# Mutating a minibinder against a Rhodospirillales lipocalin-like protein

The target is a lipocalin-like domain-containing protein from Rhodospirillales.

Target sequence: MTSTNPLIGTWRVVSFTRFNKEGVAGQPLGAHPSGYAVFDATGHAFIQLGRSPNDGGFPDEIAKSLMCYFGPYSISGDKVRVTVEASNMADYLGSVQERNFEVSGDAMTIGTPGKYQAKLQRVT

Starting binder sequence: MKKFRKILEKMSIEDVEKLYDKFYDYFWDEWQASKNSADAAQYNYQQQIYDDVFDDVLREKKEAQQ

In silico complex, binder last:
């Protein structure tokens, strides 16, 4: 049964919010970020995140806003760890991306409490 | 980031926390001030990496005090 791994699926990024020390919210990826997170049943995660081309800007800027990585993942409690196999961001290479997550039906919140929060919607 | 992590590992918890606070303000100010959408996104991604390293080092140091 796939219900033992709540992350399996394709998730569309809906929002990305960062907070300052006073709890003031900001949106460094604009009002409508673009991207997907896929957590597959073979244990691999695929992450693409950036600005939406529909928010305007030059194509070169939109392309440079994209961050991608993939690799095997594991879950421990409310944390997911992705071992970064490859990325277009040099600083992500050789890292483990650990995030807190919460799944409620077809909605997911993932991030680091108090620092940033992404909200995603299950596509399938 | 290996070299940066090693620097933090040699510092006291208090000094790491003070430096973290400065990095947090720096990245917040930089992406807030960016008019170029690519720069804002890149500062955000860079901040995330530094936050992760700071959090990891602080967690390890605090566990070692146990």
């Amino acid at each position: 049964m796939t219900s033992t791994n709540p992350l399996i699926g394709t998730w569309r990024v809906v929002s990305f919010t960062r907070f300052n020390k006073e709890g003031v919210a900001g949106q460094p990826l604009g009002a409508h970020p673009s991207g997907y997170a896929v957590f597959d049943a073979t244990g691999h995660a695929f992450i693409q995140l950036g600005r939406s081309p529909n928010d305007g800007g030059f194509p070169d800027e939109i392309a440079k806003s994209l961050m991608c990585y993939f690799g095997p993942y594991s879950i421990s409690g409310d944390k997911v760890r992705v071992t970064v196999e490859a990325s277009n961001m040099a600083d992500y290479l050789g890292s483990v991306q650990e995030r807190n997550f919460e799944v409620s039906g077809d909605a997911m919140t993932i991030g680091t409490p108090g620092k940033y929060q992404a909200k995603l919607q299950r596509v399938t | 980031m290996k070299k940066f992590r090693k620097i933090l590992e040699k510092m006291s918890i208090e000094d790491v926390e003070k430096l973290y606070d400065k990095f947090y303000d720096y990245f917040w100010d930089e992406w807030q001030a960016s008019k170029n959408s690519a720069d804002a996104a890149q500062y955000n991604y860079q901040q995330q990496i530094y936050d992760d390293v700071f959090d990891d080092v602080l967690r390890e140091k605090k566990e070692a005090q146990q």

All structures and binding changes here are computational predictions, not experimental observations.

## Mutant 1: Y24W+D25Y+W28S+A38R

The starting binder is the first template, meaning the best design so far. Its Y24 hydrogen-bonds to the target's F19 backbone, D25 forms a salt bridge with target K21, W28 lies across target R18, F19 and N20, and A38 touches target E61 and K64.

Provided these mutations are present, the binder's hold on the target is predicted to loosen. The hydrogen bond and salt bridge disappear, S28 only grazes target N20, and R38 puts a positive charge beside target K64. Any of these could contribute.

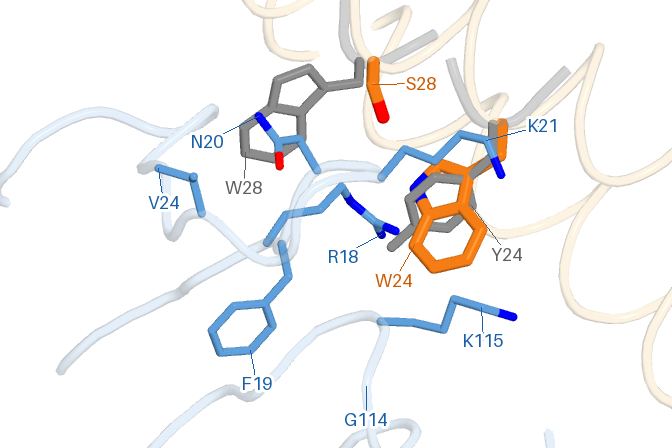
Y24W and W28S, with old side chains in gray, new ones in orange and target residues, including R18, F19, N20 and K21, in blue. In every panel, a dashed line is a polar contact in that particular model; some don't hold up in repeat predictions, and the text doesn't count them.

## Mutant 2: D51N

Binder D51, on helix 3, forms a salt bridge with target R18. Predicted binding to the target after D51N: reduced. Asparagine is similar in size but neutral, and only brushes target R18 and K115, so the charge probably matters.

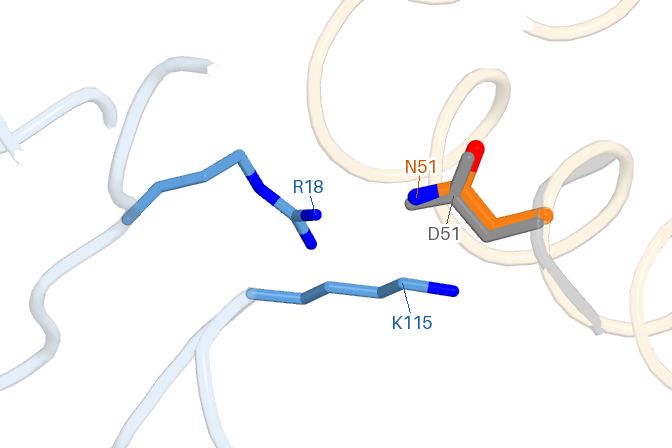
D51N beside target R18 and K115.

## Mutant 3: Y24W+Q47A+D51N+D55N

In the template, Y24 bonds to the target's F19 backbone, Q47 leans on target R18, and D51 and D55 pair with target R18 and K115, respectively.

When you put these mutations into the binder, predicted affinity for the target falls sharply. No reliable pose emerges. Neutralizing two acids that face basic residues is a plausible cause, though the mutations' effects cannot be separated.

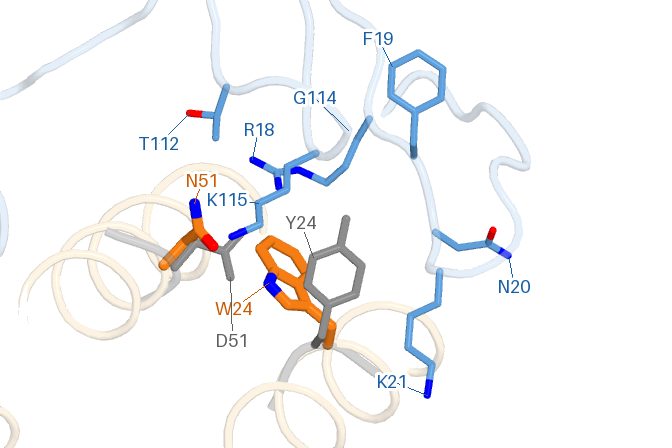
Y24W and D51N laid onto the template's pose, near target R18, F19 and K115.

## Mutant 4: Y24R

Besides its backbone bond, binder Y24 on helix 2 rests against target N20, K21 and K115. In the Y24R variant, predicted recognition of the target is improved over the template.

Arginine keeps the bond to target F19 and adds one to the backbone of target G114. Its long side chain carries several hydrogen-bond donors, and bridging both segments apparently outweighs the like charge of nearby target K115. Y24R joins the template.

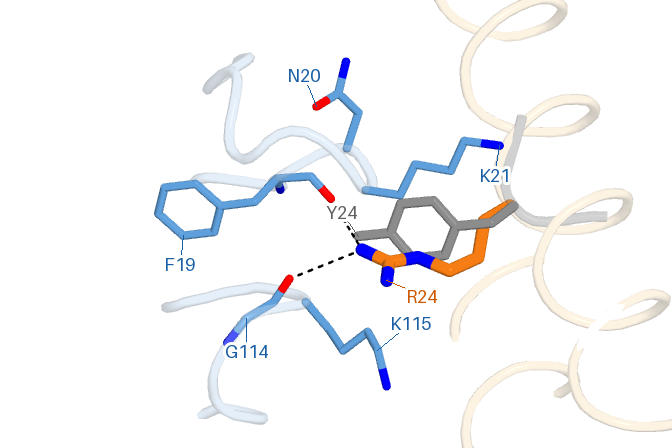
Y24R among target F19, K21, G114 and K115.

## Mutant 5: A40I+A41W+N44Q+Q48K

On binder helix 3, A40 grazes target P28 and A41 touches target S65. Binder N44 contacts target F16 and P28 and hydrogen-bonds to R18, while binder Q48 lies against target R99 and Y116.

With these mutations, the modelled complex seems far more loosely bound. The pose shifts, binder R24 loses its bond to target F19, Q44 no longer bonds to target R18, and K48 makes little contact. Binder W41 reaches target L29, L49, M67 and M89, the patch that Y45 occupies in the template, so its bulk may be displacing the helix.

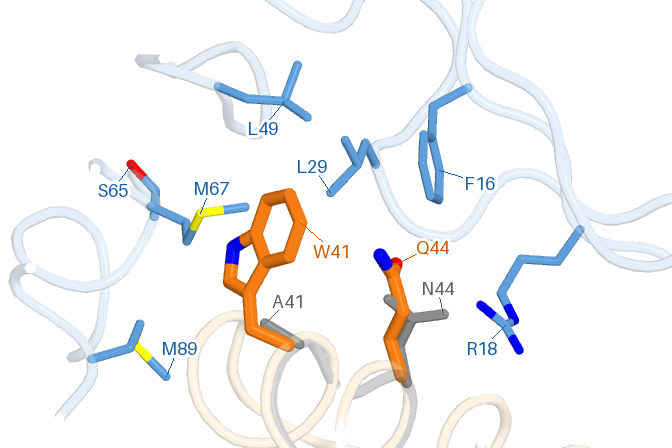
A41W and N44Q near target R18, L29, L49, M67 and M89, with the old binder laid onto the new pose.

## Mutant 6: R59K

Binder R59, on helix 3, has no consistent target contact. R59K is likely a wash for predicted binding. Lysine keeps the charge and finds no steady partner either, and the template retains R59.

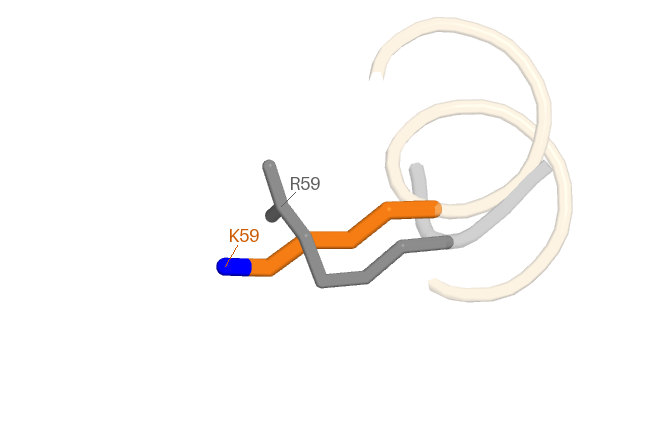
R59K, with no target residue close enough to draw.

## Mutant 7: Y45Q

Binder Y45 sits against target L29, L49, M67 and M89 and hydrogen-bonds to the backbone of target L49 and S65. Provided Y45Q is present, the binder's hold is expected to loosen.

Glutamine bonds to the backbone of target K64 and L66 and still touches both methionines, but loses both leucines. The new polar bonds apparently cannot replace a ring on this hydrophobic patch.

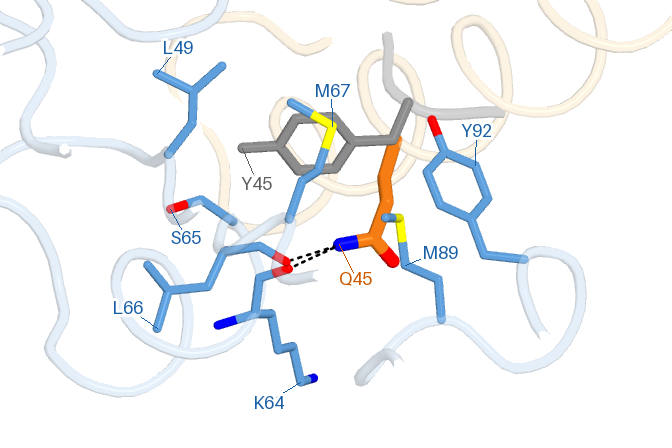
Y45Q with target L49, K64, L66, M67 and M89.

## Mutant 8: Y20I+D21A+D25A+Q46F

Binder Y20 hydrogen-bonds to target K115. Binder D21 skims target K21, with which binder D25 forms a salt bridge, and binder Q46 has no steady contact.

Predicted binding to the target after these mutations: greatly reduced. The pose is too uncertain to read contacts from. Stripping helix 2 of polar partners for the two target lysines may be responsible.

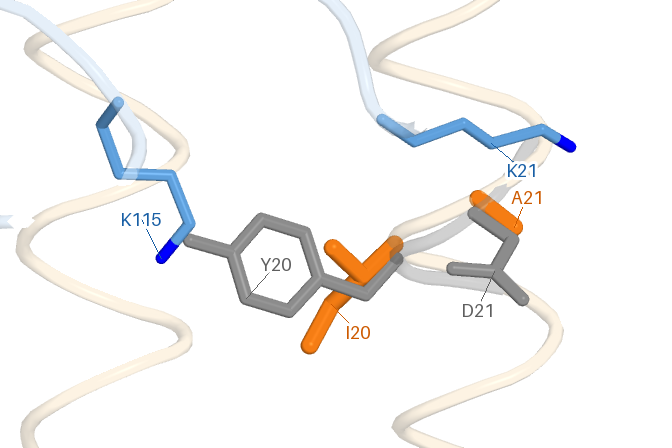
Y20I and D21A laid onto the template's pose, beside target K21 and K115.

## Mutant 9: D25Q+Y45M+Q48F+D51Y

Binder D25 and D51 pair with target K21 and R18, binder Y45 covers the hydrophobic patch, and binder Q48 touches target R99 and Y116.

When you put these mutations into the binder, computed affinity falls steeply. There is no dependable pose. Removing both salt-bridging acids is a likely cost, consistent with D51N, but the effects of Y45M and Q48F remain unknown.

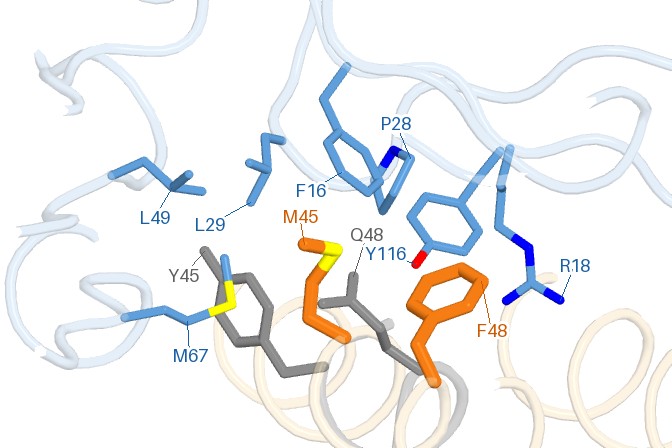
Y45M and Q48F near target F16, L29, L49, M67 and Y116.

## Mutant 10: Y45D

This mutation replaces the binder's ring on target L29, L49, M67 and M89 with a short acid. In the Y45D variant, modelled recognition of the target is poorer than in the template.

Aspartate gives up the patch and forms a salt bridge with target R99. As with glutamine, a polar contact seems a poor exchange for hydrophobic packing.

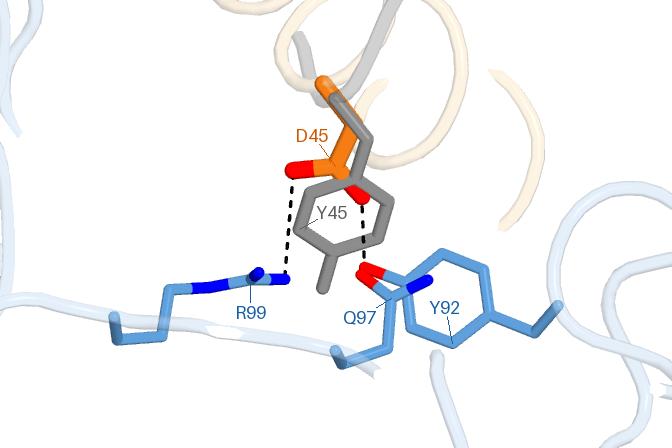
Y45D near target Y92, Q97 and R99, with the old binder laid onto the new pose.

## Mutant 11: I49L

Binder I49 rests on target D91 and Y92. With I49L, the modelled complex seems just as tightly bound. Leucine touches the same residues, suggesting that either branching pattern fits. The template keeps I49.

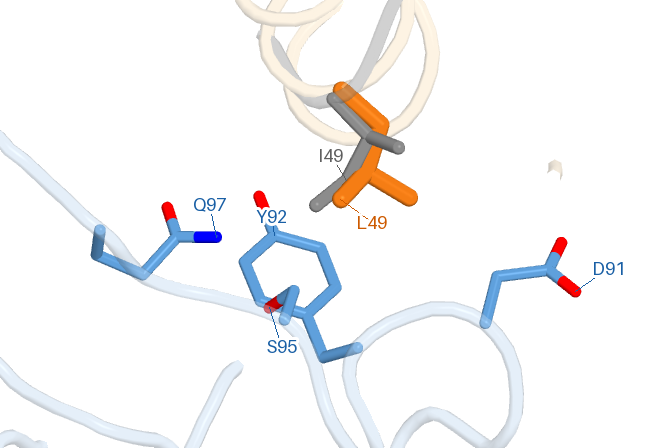
I49L beside target D91 and Y92.

## Mutant 12: Y45F

This mutation removes the hydroxyl through which binder Y45 bonds to the backbone of target L49 and S65. Y45F is likely a wash for predicted affinity.

Phenylalanine keeps the hydrophobic contacts, and its backbone still bonds to target Y92. Set beside Y45Q and Y45D, this suggests that the ring matters and the hydroxyl is dispensable. The template is unchanged.

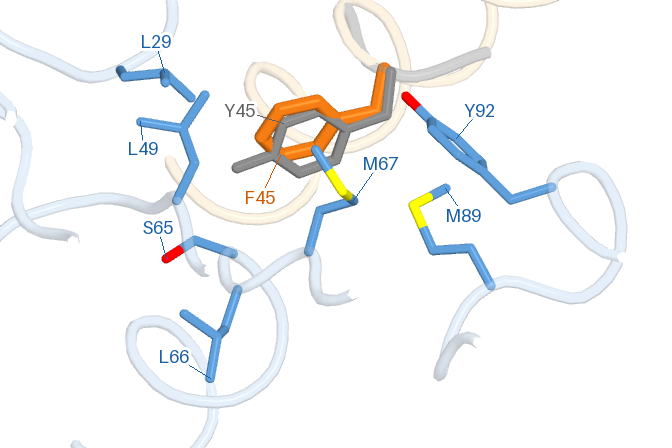
Y45F among target L29, L49, S65, M67 and M89.

## Mutant 13: A38G

Binder A38, at the start of helix 3, touches target E61 and K64. Provided A38G is present, the binder's grip is predicted to hold.

The glycine backbone bonds to target E61, and binder D39 gains a salt bridge with target K64, perhaps offsetting the lost packing. The mutation is not carried forward.

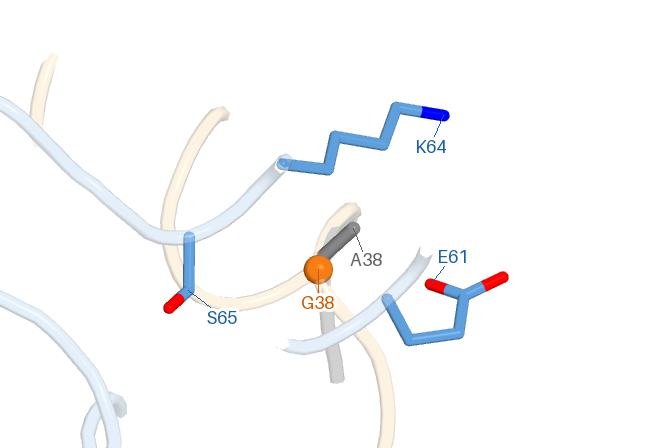
A38G beside target E61, K64 and S65.

## Mutant 14: Q48M

Binder Q48 lies against target R99 and Y116. Predicted binding to the target after Q48M: improved.

Methionine settles against target F16 and Y116, and the backbone of binder N44 gains a bond to target R18. A flexible nonpolar side chain probably suits these aromatic rings better than an amide does. The template now carries Y24R+Q48M.

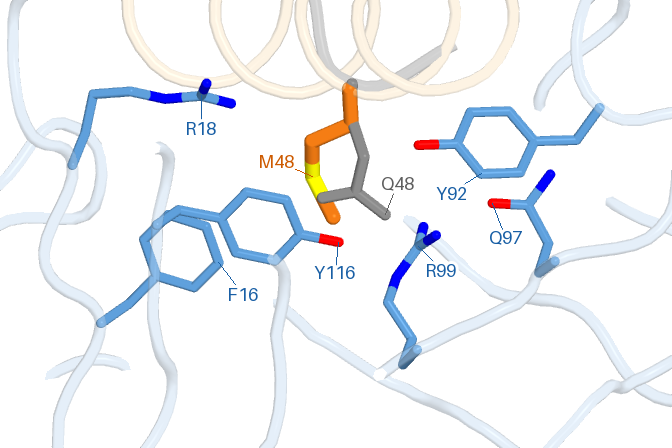
Q48M with target F16, R18, R99 and Y116.

## Mutant 15: R59K

In the updated template, R59 still lacks a steady target partner. When you put R59K into this binder, predicted affinity holds. Lysine again makes no lasting contact, and R59 stays.

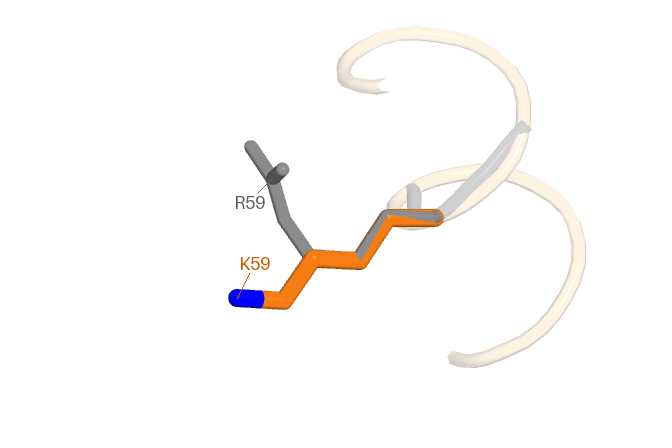
R59K, with no target residue within drawing distance.

## Mutant 16: W31I+A38P+Y45F+D52E

Binder W31 lies along target G26, Q27 and P28, and binder A38 touches target E61 and K64. Binder Y45 covers the hydrophobic patch, while D52 pairs with target R99. In this variant, predicted recognition of the target is improved over the template.

Binder I31 keeps only target P28, P38 adds target G57, and F45 packs against target S65 and L66 as well as the patch. The longer E52 retains the salt bridge and also bonds to the target's E98 backbone. That reach may help, as may proline's rigidity at a helix start, but no single mutation can be credited, and Y45F alone was neutral earlier. All four enter the template.

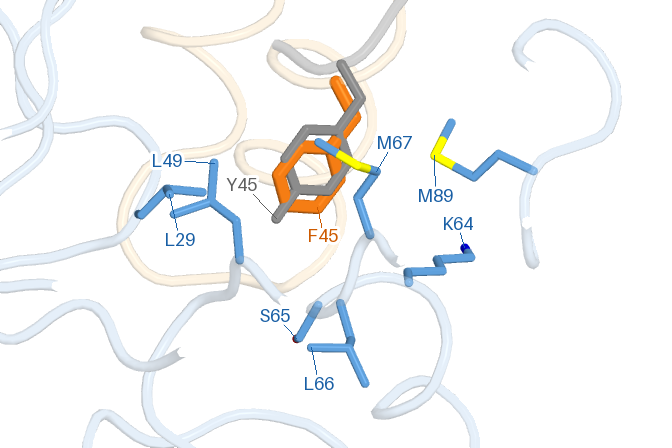
Y45F among target L29, L49, S65, L66, M67 and M89.

## Mutant 17: D21P+R24K+F45Y+M48K

Binder D21 touches target K21, and R24 bridges the backbones of target F19 and G114. Binder F45 occupies the hydrophobic patch, and M48 contacts target F16, M67 and Y116.

With these mutations, the modelled complex seems far more loosely bound. Without a trustworthy pose, contacts cannot explain why. Proline may disrupt helix 2, K24 may fail to bridge, and K48 would bring charge into a nonpolar site. F45Y is a weaker suspect, since earlier templates carry tyrosine there.

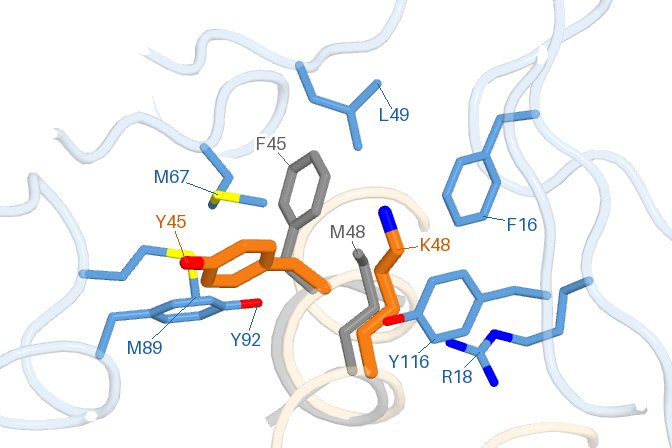
F45Y and M48K laid onto the template's pose, near target F16, L49, M67 and Y116.

## Mutant 18: D39S

Binder D39 forms a salt bridge with target K64 but also sits near the negative target E61. D39S is likely a wash for predicted binding. Serine scarcely reaches either residue, so the lost attraction and relieved repulsion may cancel. The template keeps D39.

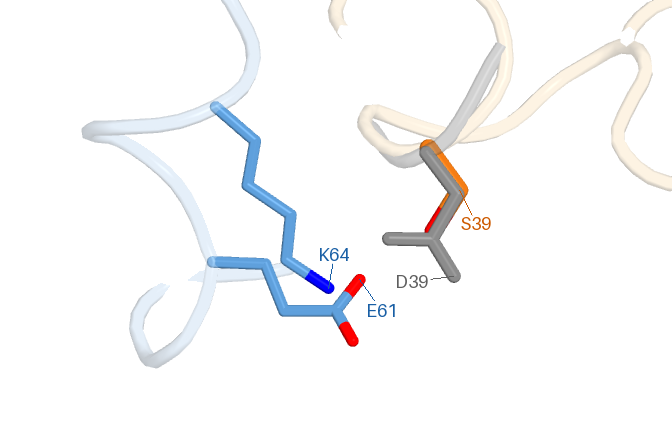
D39S beside target E61 and K64.

## Y24R+W31I+A38P+Y45F+Q48M+D52E

Mutant 16 is the best design overall. It is predicted to bind far better than the starting binder, and its interface is modelled with confidence.

Final binder sequence: MKKFRKILEKMSIEDVEKLYDKFRDYFWDEIQASKNSPDAAQYNFQQMIYDEVFDDVLREKKEAQQ

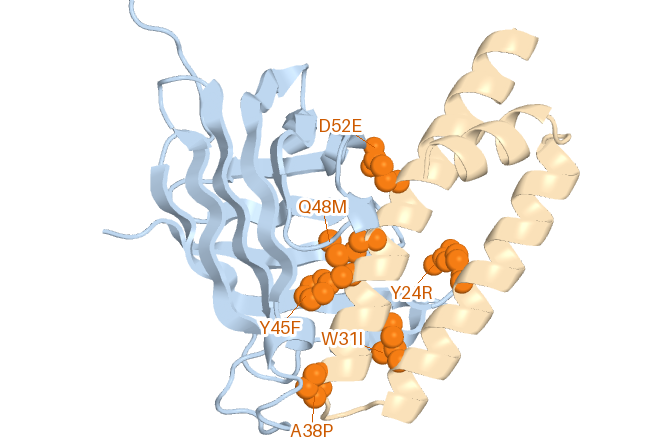
The whole final complex, with the target in pale blue, the binder in pale orange and side chains that differ from the start as orange spheres.

## What this target wants from a binder

The predictions favor a hydrophobic center on binder helix 3. Position 45 wants an aromatic ring, phenylalanine or tyrosine, against target L29, L49, M67 and M89. Methionine at 48 suits target F16 and Y116, and isoleucine and leucine serve equally at 49.

Around that center, they favor acids facing the target's basic residues: binder D25, D51, E52 and D55 meet target K21, R18, R99 and K115, respectively, although only D51 is tested alone. On helix 2, arginine at 24 is favored, apparently for bridging the backbones of target F19 and G114. The best design also retains binder Y20, W28 and N44, whose individual contributions are untested. Positions 38, 39 and 59 tolerate the single mutations tried.

The predictions argue against glutamine or aspartate at 45 and against neutralizing 51. On the weaker evidence of combined mutations, they also discourage removing several acids at once, adding bulk at 41, shrinking 28, placing lysine at 48 and putting proline inside helix 2.